# Side-chain swaps in a minibinder for a plant ubiquitin fusion degradation protein

The surface this binder covers is made mostly of loops, with a helix alongside, and mixes hydrophobic side chains, charges and exposed backbone. It belongs to a ubiquitin fusion degradation protein from green plants, and the 91-residue minibinder meets it mainly with its second, third and fourth strands.

Target: MIPSFLQFYGGYAYHGSTFEQAYRCYPASFFDKPHLEGGDKVIMPPSALDRLASLHIEYPMLFELHNDSTQRISHCGVLEFVAEEGMIIMPYWMMQNMLLQEGDTVRVKNATLPKGTYVKLQPHTTDFLDISNPKAILEKTLRNFSCLTTGDSIMVAYNNKQYYIDIVETKPASAVSIIETDCEVDFAPPLDYKEPEKPQQPTIPARKAPAEGLYLAS

Starting binder: MKKYYAKDSGEIDLSGEDAKINIDGVEYKILVYNLIDDDEDDVYNLIAYLQNKKTGKLFRFERKVRVYDDDDDDYLELEPVDDESELKELR

Co-folded model of the target and the binder:
């Protein structure tokens, strides 16, 4: 279940009062912020809060991330405003998703995203679907997420394992807010899905005929 | 839809454009907040960045809360876990 303690509808980005800033990105592990890895939220400098407040940008604070060198675009929330000036602290999975290495520059712009009504997820491995309650685990994990972007790969941690899940489709837009949403969740087959093997018959016809020996004997 | 959260000395309203918190008779606008999972089920660390509407000063607020799902309405209730909270002016 995605927490529904907040509702946000119909907000649109307006060009006249926007925050946009470039930062050098670093992973959460460099700053002893391991809890960041369980969600999609970044840590920004105090100057960002001052600027956002002066621009009257309020909750929910969502951001567009842009990697100019790869043209990758994604979206995130914000957790705290305690990063060193000029820096943004990101979950490592987000850096991987954006093709960012430590110290790379990322552009951060405030964003208004529509509330999601539908999301289609594709796990990378069948192992995720074999856990006892994948839907419940995903719902719990997504409580730490602010938004989803079509084309992203996100990380879900469970039982000391990390599972990656692609966001194949989102509605009504290619990026959506999931804060307080009644969002339908659908699954595509995992990327490593294999058709079931026939469980028996090492003596498949290609191997034997009565008049022929084993491959090695022929 | 607005959400109401009862507590002993103030009111936290996390809904909509008018999200606010009242601490000791002072009203703060909530600029951003997060509920961070704690080890105990249904318990979260609420971390919020606030602005005093009269002075414009910015604050960080933190306390542990327990979250209840009220199936009769489309909102969640927050209840302080203890009497501990921290309100820190940012500089």
């Amino acid at each position: 279940m995605i927490p529904s303690f907040l509702q946000f509808y119909g907000g649109y980005a307006y060009h006249g009062s926007t925050f946009e800033q470039a930062y050098r990105c670093y992973p959460a592990s460099f700053f002893d912020k391991p809890h960041l890895e369980g969600g999609d939220k970044v840590i920004m400098p105090p100057s960002a809060l001052d600027r956002l407040a002066s621009l009257h940008i309020e909750y929910p604070m969502l951001f567009e991330l842009h990697n100019d060198s790869t043209q990758r675009i994604s979206h995130c929330g914000v957790l705290e405003f305690v990063a060193e000036e000029g820096m943004i602290i990101m979950p490592y999975w987000m850096m991987q998703n954006m093709l960012l290495q430590e110290g790379d520059t990322v552009r951060v712009k405030n964003a208004t995203l529509p509330k999601g009504t539908y999301v289609k997820l594709q796990p990378h491995t069948t192992d995720f679907l074999d856990i006892s309650n994948p839907k419940a685990i995903l719902e719990k994990t997504l409580r730490n997420f602010s938004c989803l972007t079509t084309g992203d790969s996100i990380m879900v941690a469970y039982n000391n394992k990390q599972y990656y899940i692609d966001i194949v489709e989102t509605k009504p837009a290619s990026a959506v807010s999931i804060i307080e949403t009644d969002c339908e969740v659908d699954f595509a087959p995992p990327l490593d899905y294999k058709e079931p093997e026939k469980p028996q018959q090492p003596t498949i016809p290609a191997r034997k005929a009565p008049a022929e020996g084993l491959y090695l004997a022929s | 839809m607005k959400k109401y959260y009862a507590k002993d000395s103030g009111e936290i309203d996390l809904s909509g454009e008018d999200a606010k918190i009242n601490i000791d008779g002072v009203e703060y606008k909530i600029l951003v907040y997060n509920l961070i999972d704690d080890d105990e089920d249904d318990v979260y660390n609420l971390i919020a960045y606030l602005q005093n509407k009269k002075t414009g000063k910015l604050f960080r607020f933190e306390r542990k809360v327990r979250v209840y799902d009220d199936d009769d309405d489309d909102y969640l209730e927050l209840e302080p876990v203890d009497d501990e909270s921290e309100l820190k002016e940012l500089r």

All structures and binding effects here are computed, judged from a model's prediction of the interface rather than measured. Swaps are always in the binder, and each mutant is made from the best design so far and compared with it.

## Strand 2 and the target's loops

Q: Binder N34 lies against target K41 and L79 and hydrogen-bonds to the backbone of target V78. Binder L35 grazes target N144, while E17 has no steady contact. Is E17K/N34I/L35Y predicted to be deleterious to binding?

A: Yes, severely. The model cannot place the mutant with confidence. Isoleucine cannot make asparagine's side-chain hydrogen bond, a plausible cause, though the three swaps cannot be separated.

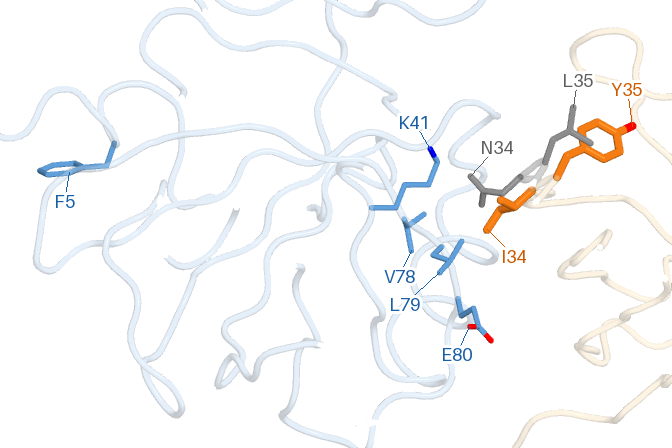
N34I/L35Y near target K41, V78, L79 and E80, with old side chains in gray, new ones in orange and target residues in blue. In every panel, a dashed line is a polar contact in that particular model; the text goes by what most predictions agree on, which may be fewer bonds.

Q: Binder K29, on strand 2, forms a salt bridge with target E58. Does K29D leave predicted binding better or worse?

A: Neither; it looks about equal. Aspartate puts a like charge near target E58 at no evident cost, so the bridge probably contributes little.

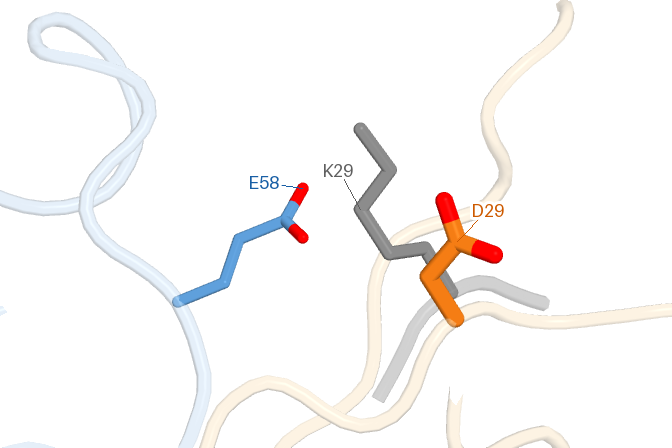
K29D beside target E58.

Q: Binder V32, on the same strand, rests against target M61. Is the V32F version expected to be a better binder?

A: No, a poorer one. The ring touches target Y59, M61, V78, L79 and F81, but the binder shifts. Binder Y49 gains a hydrogen bond to target E80, while K29 loses target E58 and L31 loses its backbone bond to target Y59. The ring seems too bulky for this spot.

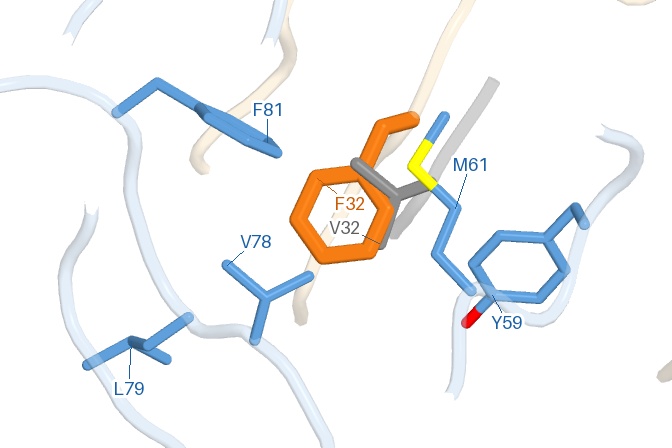
V32F among target Y59, M61, V78, L79 and F81.

Q: Binder D37, farther along strand 2, only brushes target N144. Is D37L predicted to bind more strongly?

A: No, about equally. Leucine brushes target K140 instead, and neither side chain seems engaged enough to matter.

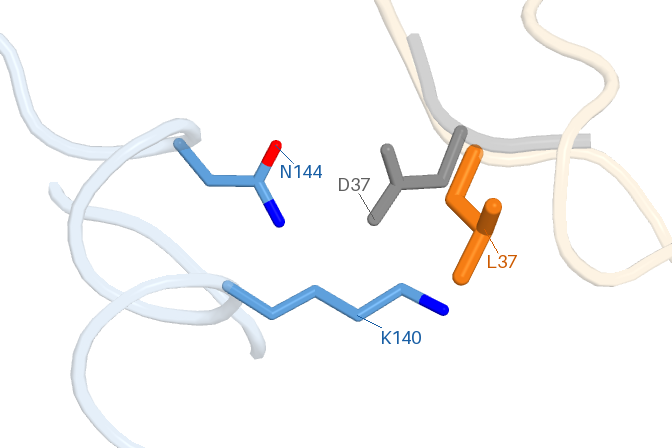
D37L near target K140 and N144.

## Target Y59 and the neighboring helix

Q: Binder K3 touches target E180, Y33 leans on target Y59, and L58, on strand 4, meets the target's helix at L49, D50 and A53. Is K3H/Y33Q/L58N deleterious to predicted binding?

A: No, it is neutral. H3 has no steady contact and N58 only skims target A53, but Q33 touches and hydrogen-bonds to target Y59. The binder shifts, bringing V32 against target F81. Gains may offset losses.

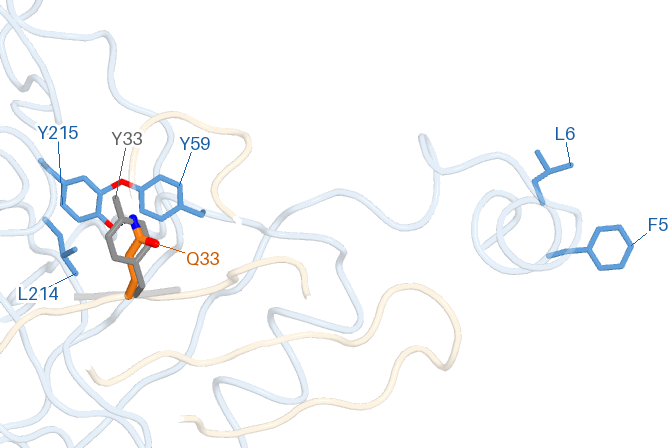
Y33Q with target F5, L6, Y59, L214 and Y215.

Q: Binder V32 sits against target M61. Does V32Q make predicted binding better or worse?

A: Better, and this becomes the best design so far. Glutamine fits against target Y59, M61 and V78 and hydrogen-bonds to the backbones of M61 and V78. Binder Y49 also gains a bond to target E80. A slim amide, able both to donate and to accept, apparently satisfies backbone groups that valine cannot.

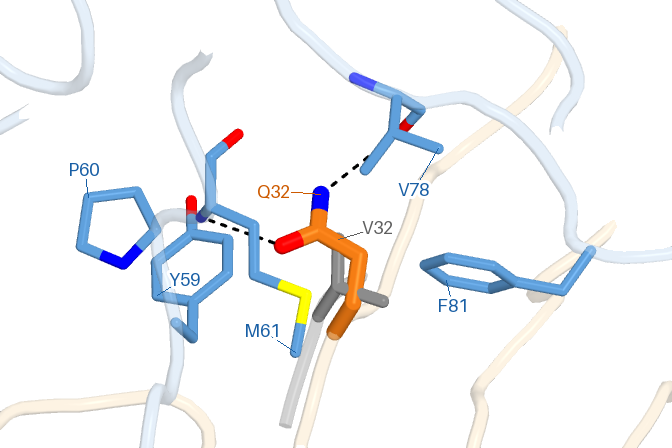
V32Q among target Y59, P60, M61, V78 and F81.

Q: Binder E17 grazes target E58, L31 pairs backbone to backbone with target Y59, and Q32 bonds to the backbones of target M61 and V78. Is the E17K/L31R/Q32E version a better binder in the model?

A: No, they are on par. K17 has no steady contact. E32 keeps the bond to target M61 but not V78, as suits a carboxylate that only accepts. R31 lacks the old pairing but reaches target A53 and bonds to the backbone of target I57, which may compensate.

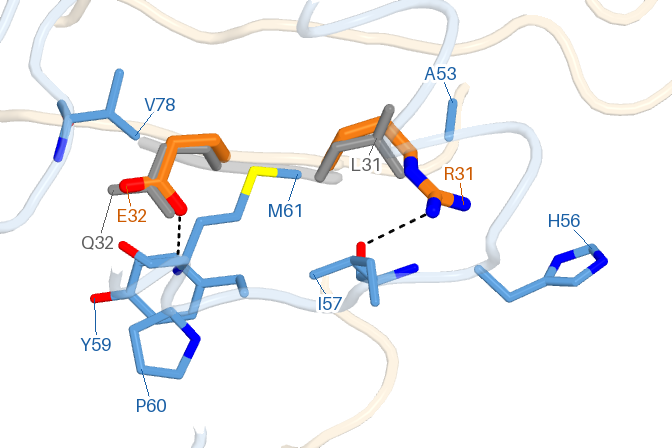
Q32E/L31R near target A53, I57, Y59, M61 and V78.

Q: Binder K29 pairs with target E58, Q32 holds the backbones of target M61 and V78, and L58 covers the target's helix. Is K29H/Q32Y/L58Y predicted to be stronger?

A: No, weaker. H29 loses steady contact, Y58 bonds to target D50, and Y32 reaches target F81 while bonding to the V78 backbone but not M61. The binder shifts, losing hydrogen bonds from L31 to target Y59 and from Y33 to target Y59 and E180. This resembles V32F, so the ring at 32 is a suspect.

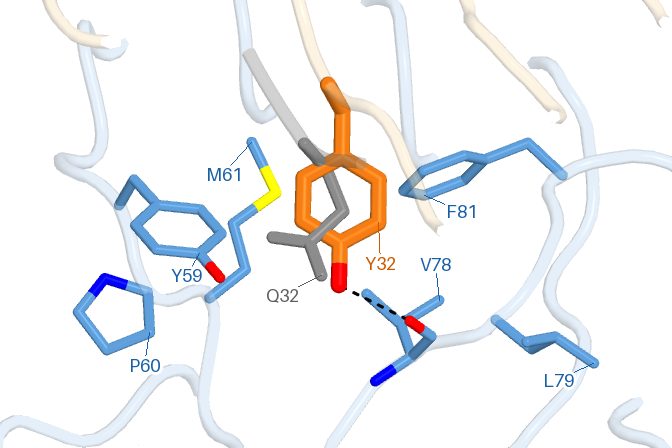
Q32Y among target Y59, M61, V78, L79 and F81.

Q: Binder N34 now hydrogen-bonds to target K41 and the backbones of target V78 and L79. Binder K29 and R60 form salt bridges with target E58 and E80, respectively. Is K29Y/N34L/R60K expected to harm binding?

A: Yes, greatly, and no reliable complex emerges. Position 29 has tolerated a charge reversal and K60 stays positive, so suspicion falls on replacing the amide at 34 with hydrocarbon.

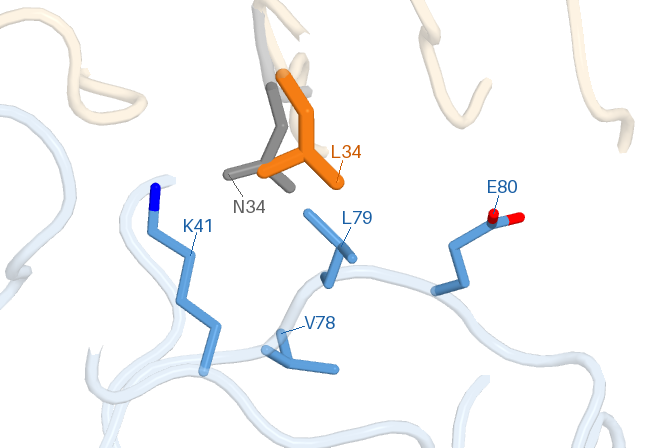
N34L, laid onto the earlier design's pose, with target K41, V78, L79 and E80.

Q: Binder L31 pairs with the backbone of target Y59, Y33 hydrogen-bonds to target Y59 and E180, and Q51, on strand 3, skims target A53. Does L31A/Y33K/Q51L leave predicted binding better or worse?

A: Far worse. Yet A31 keeps the pairing, and K33 bonds to target Y59 and forms a salt bridge with target E180. L51 has no steady contact. Elsewhere, binder K2 approaches the like-charged target R143, and Q32, Y49 and L58 each lose some contact. These changes do not clearly explain so large a drop.

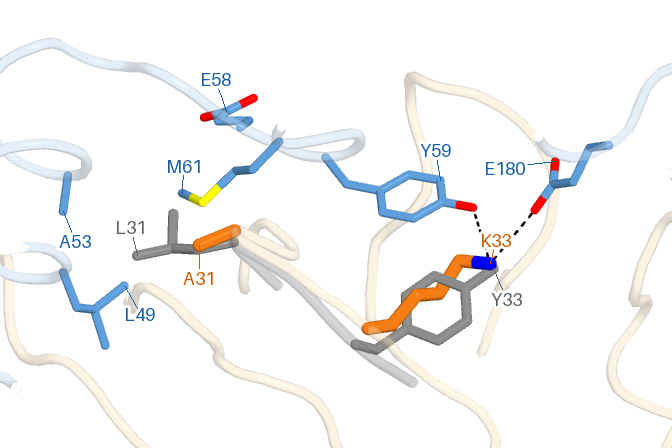
L31A/Y33K near target L49, A53, Y59, M61 and E180.

## Around target E80

Q: Binder Y49, on strand 3, lies against target L49, E80 and F81, hydrogen-bonding to E80 and the F81 backbone. Is the Y49W version predicted to be a better binder?

A: No, they are level. Tryptophan covers the same residues and bonds to the backbone of target L79 instead, while binder Q32 loses its bond to target V78. Either aromatic side chain seems to serve.

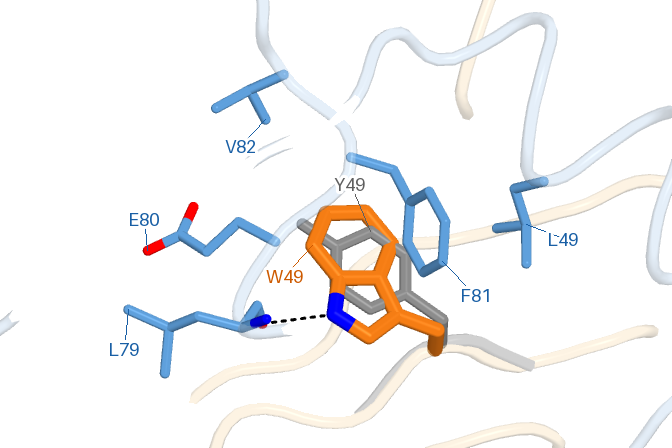
Y49W against target L49, L79, E80, F81 and V82.

Q: Binder R60, on strand 4, forms a salt bridge with target E80. Is R60G stronger in the prediction?

A: No, equivalent. The bridge disappears, as do hydrogen bonds from binder N34 to target L79 and binder Y49 to target E80. All appear dispensable.

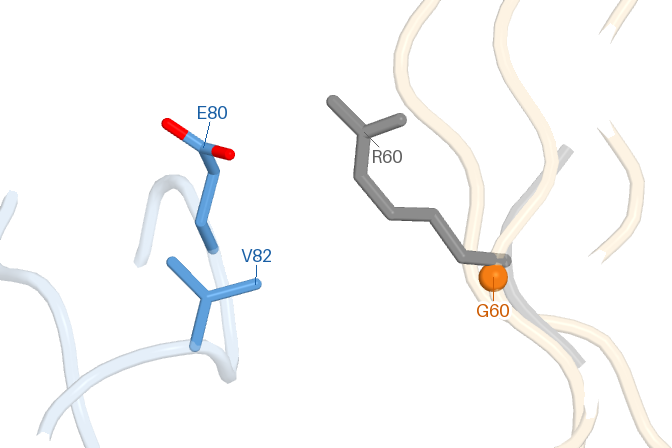
R60G near target E80 and V82.

Q: Binder L31 and Q32 bond to the target's backbone at Y59, M61 and V78, and binder R60 pairs with target E80. Is L31S/Q32R/R60F predicted to be deleterious?

A: Yes, heavily. The model finds no convincing placement. Arginine may be too long for position 32, and its side chain cannot accept hydrogen bonds, but the other swaps could share the blame.

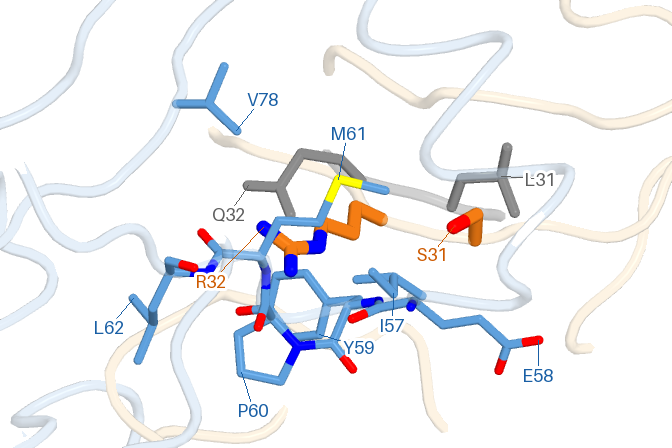
Q32R/L31S, laid onto the earlier design's pose, near target E58, Y59, M61 and V78.

## The binder's loops and central strands

Q: Binder A19 and D42, in loops, and R63, on strand 4, have no steady target contact. Does A19K/D42N/R63Q make modelled binding better or worse?

A: Better, and all three swaps carry forward with Q32 as the best design so far. K19 lies against target Y59 and forms a salt bridge with target E180. N42 and Q63 stay clear of the target, and binder Y49 loses its bond to target E80. Lysine's reach is the likeliest explanation, though it is never tested alone.

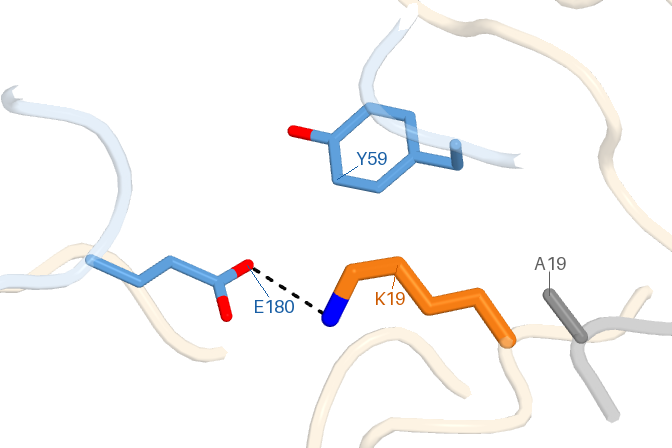
A19K with target Y59 and E180.

Q: Binder Q32 touches target Y59, M61 and V78 and bonds to the backbones of the last two. Is the Q32F version expected to be a better binder?

A: No, a much poorer one. Phenylalanine keeps those neighbors and adds target F81 but forfeits the hydrogen bonds. Extra hydrophobic contact apparently cannot replace them.

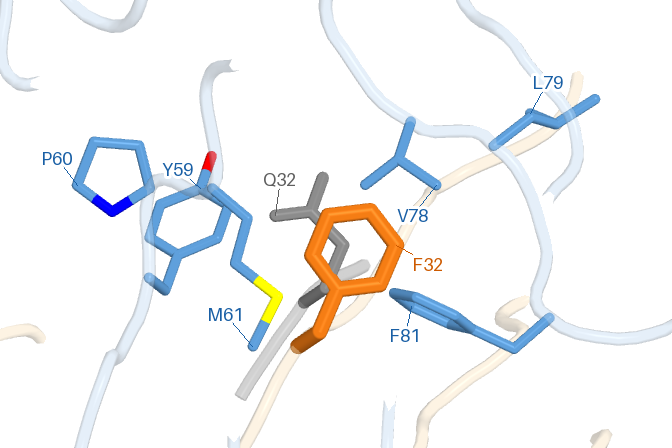
Q32F among target Y59, M61, V78, L79 and F81.

Q: Binder K3 touches target E180, Q32 bonds to the backbones of target M61 and V78, and N34 bonds to target K41 and the V78 and L79 backbones. Is K3M/Q32E/N34D predicted to be stronger?

A: No, weaker. M3 loses contact, and E32 bonds only to target M61. D34 forms a salt bridge with target K41 but gives up its backbone bonds. Binder R91 gains a bridge to target D50. The new ion pairs probably fail to make up for the amides' lost hydrogen-bond donors.

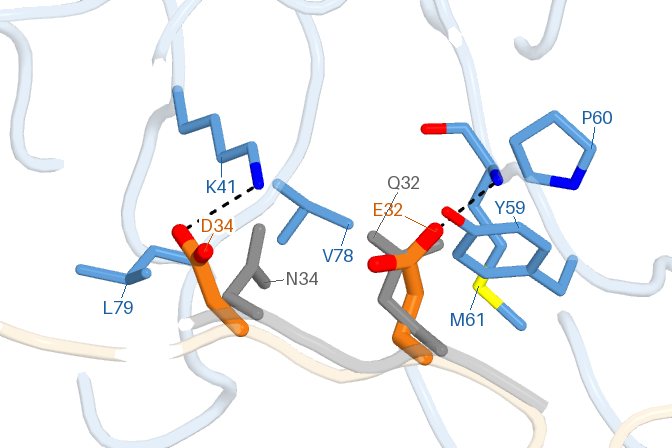
Q32E/N34D near target K41, Y59, M61, V78 and L79.

Q: Binder L31 pairs with target Y59, Q32 bonds to the backbones of target M61 and V78, and I47, on strand 3, rests on target E80. Is L31A/Q32K/I47Y deleterious to predicted binding?

A: Yes, sharply, with no dependable pose. Lysine cannot accept a hydrogen bond as glutamine does. However, every mutant with a small residue at 31 fares badly too, so the cause remains open.

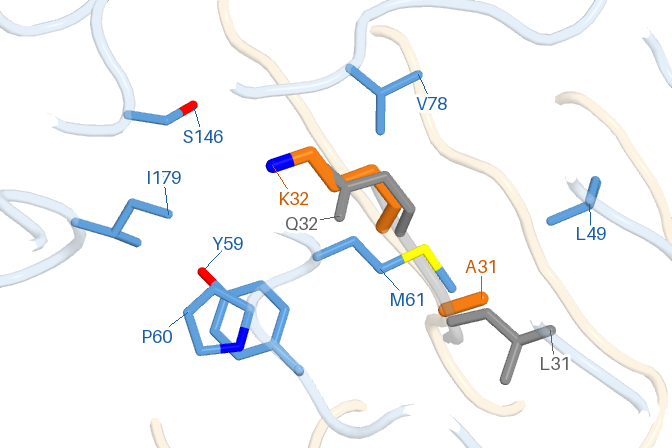
Q32K/L31A near target L49, Y59, M61 and V78.

## What this target wants

The best design overall carries A19K/V32Q/D42N/R63Q. It is predicted to bind better than the start, with a confidently modelled interface.

Final binder: MKKYYAKDSGEIDLSGEDKKINIDGVEYKILQYNLIDDDEDNVYNLIAYLQNKKTGKLFRFEQKVRVYDDDDDDYLELEPVDDESELKELR

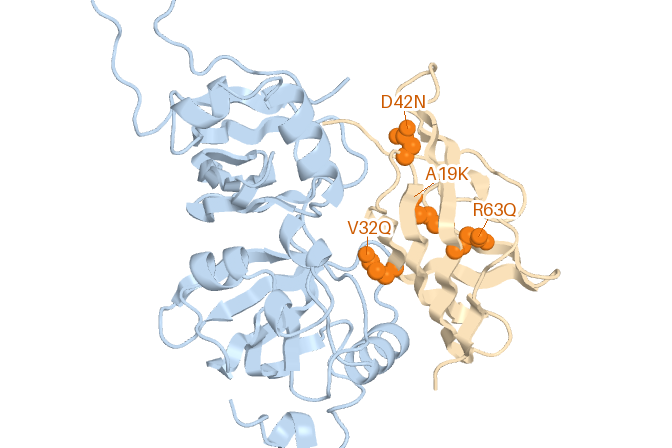
The final complex, with the target pale blue, the binder pale orange and side chains that differ from the start as orange spheres.

The predictions favor a binder whose second strand satisfies the exposed backbone of the target's loops. Glutamine at binder 32, bonding to target M61 and V78, has the clearest support. Asparagine at 34, facing target K41, V78 and L79, and leucine at 31, backbone-paired with target Y59, are worth keeping, though the evidence comes from combined swaps. So does the case for lysine at 19, reaching target Y59 and E180. At binder 49, tyrosine and tryptophan both suit the patch of target L49, E80 and F81.

Binder positions 29, 37 and 60 look tolerant, despite the salt bridges at 29 and 60. The predictions disfavor aromatic rings at 32 and, less certainly, long positive side chains there, hydrophobic or acidic residues at 34, and small residues at 31.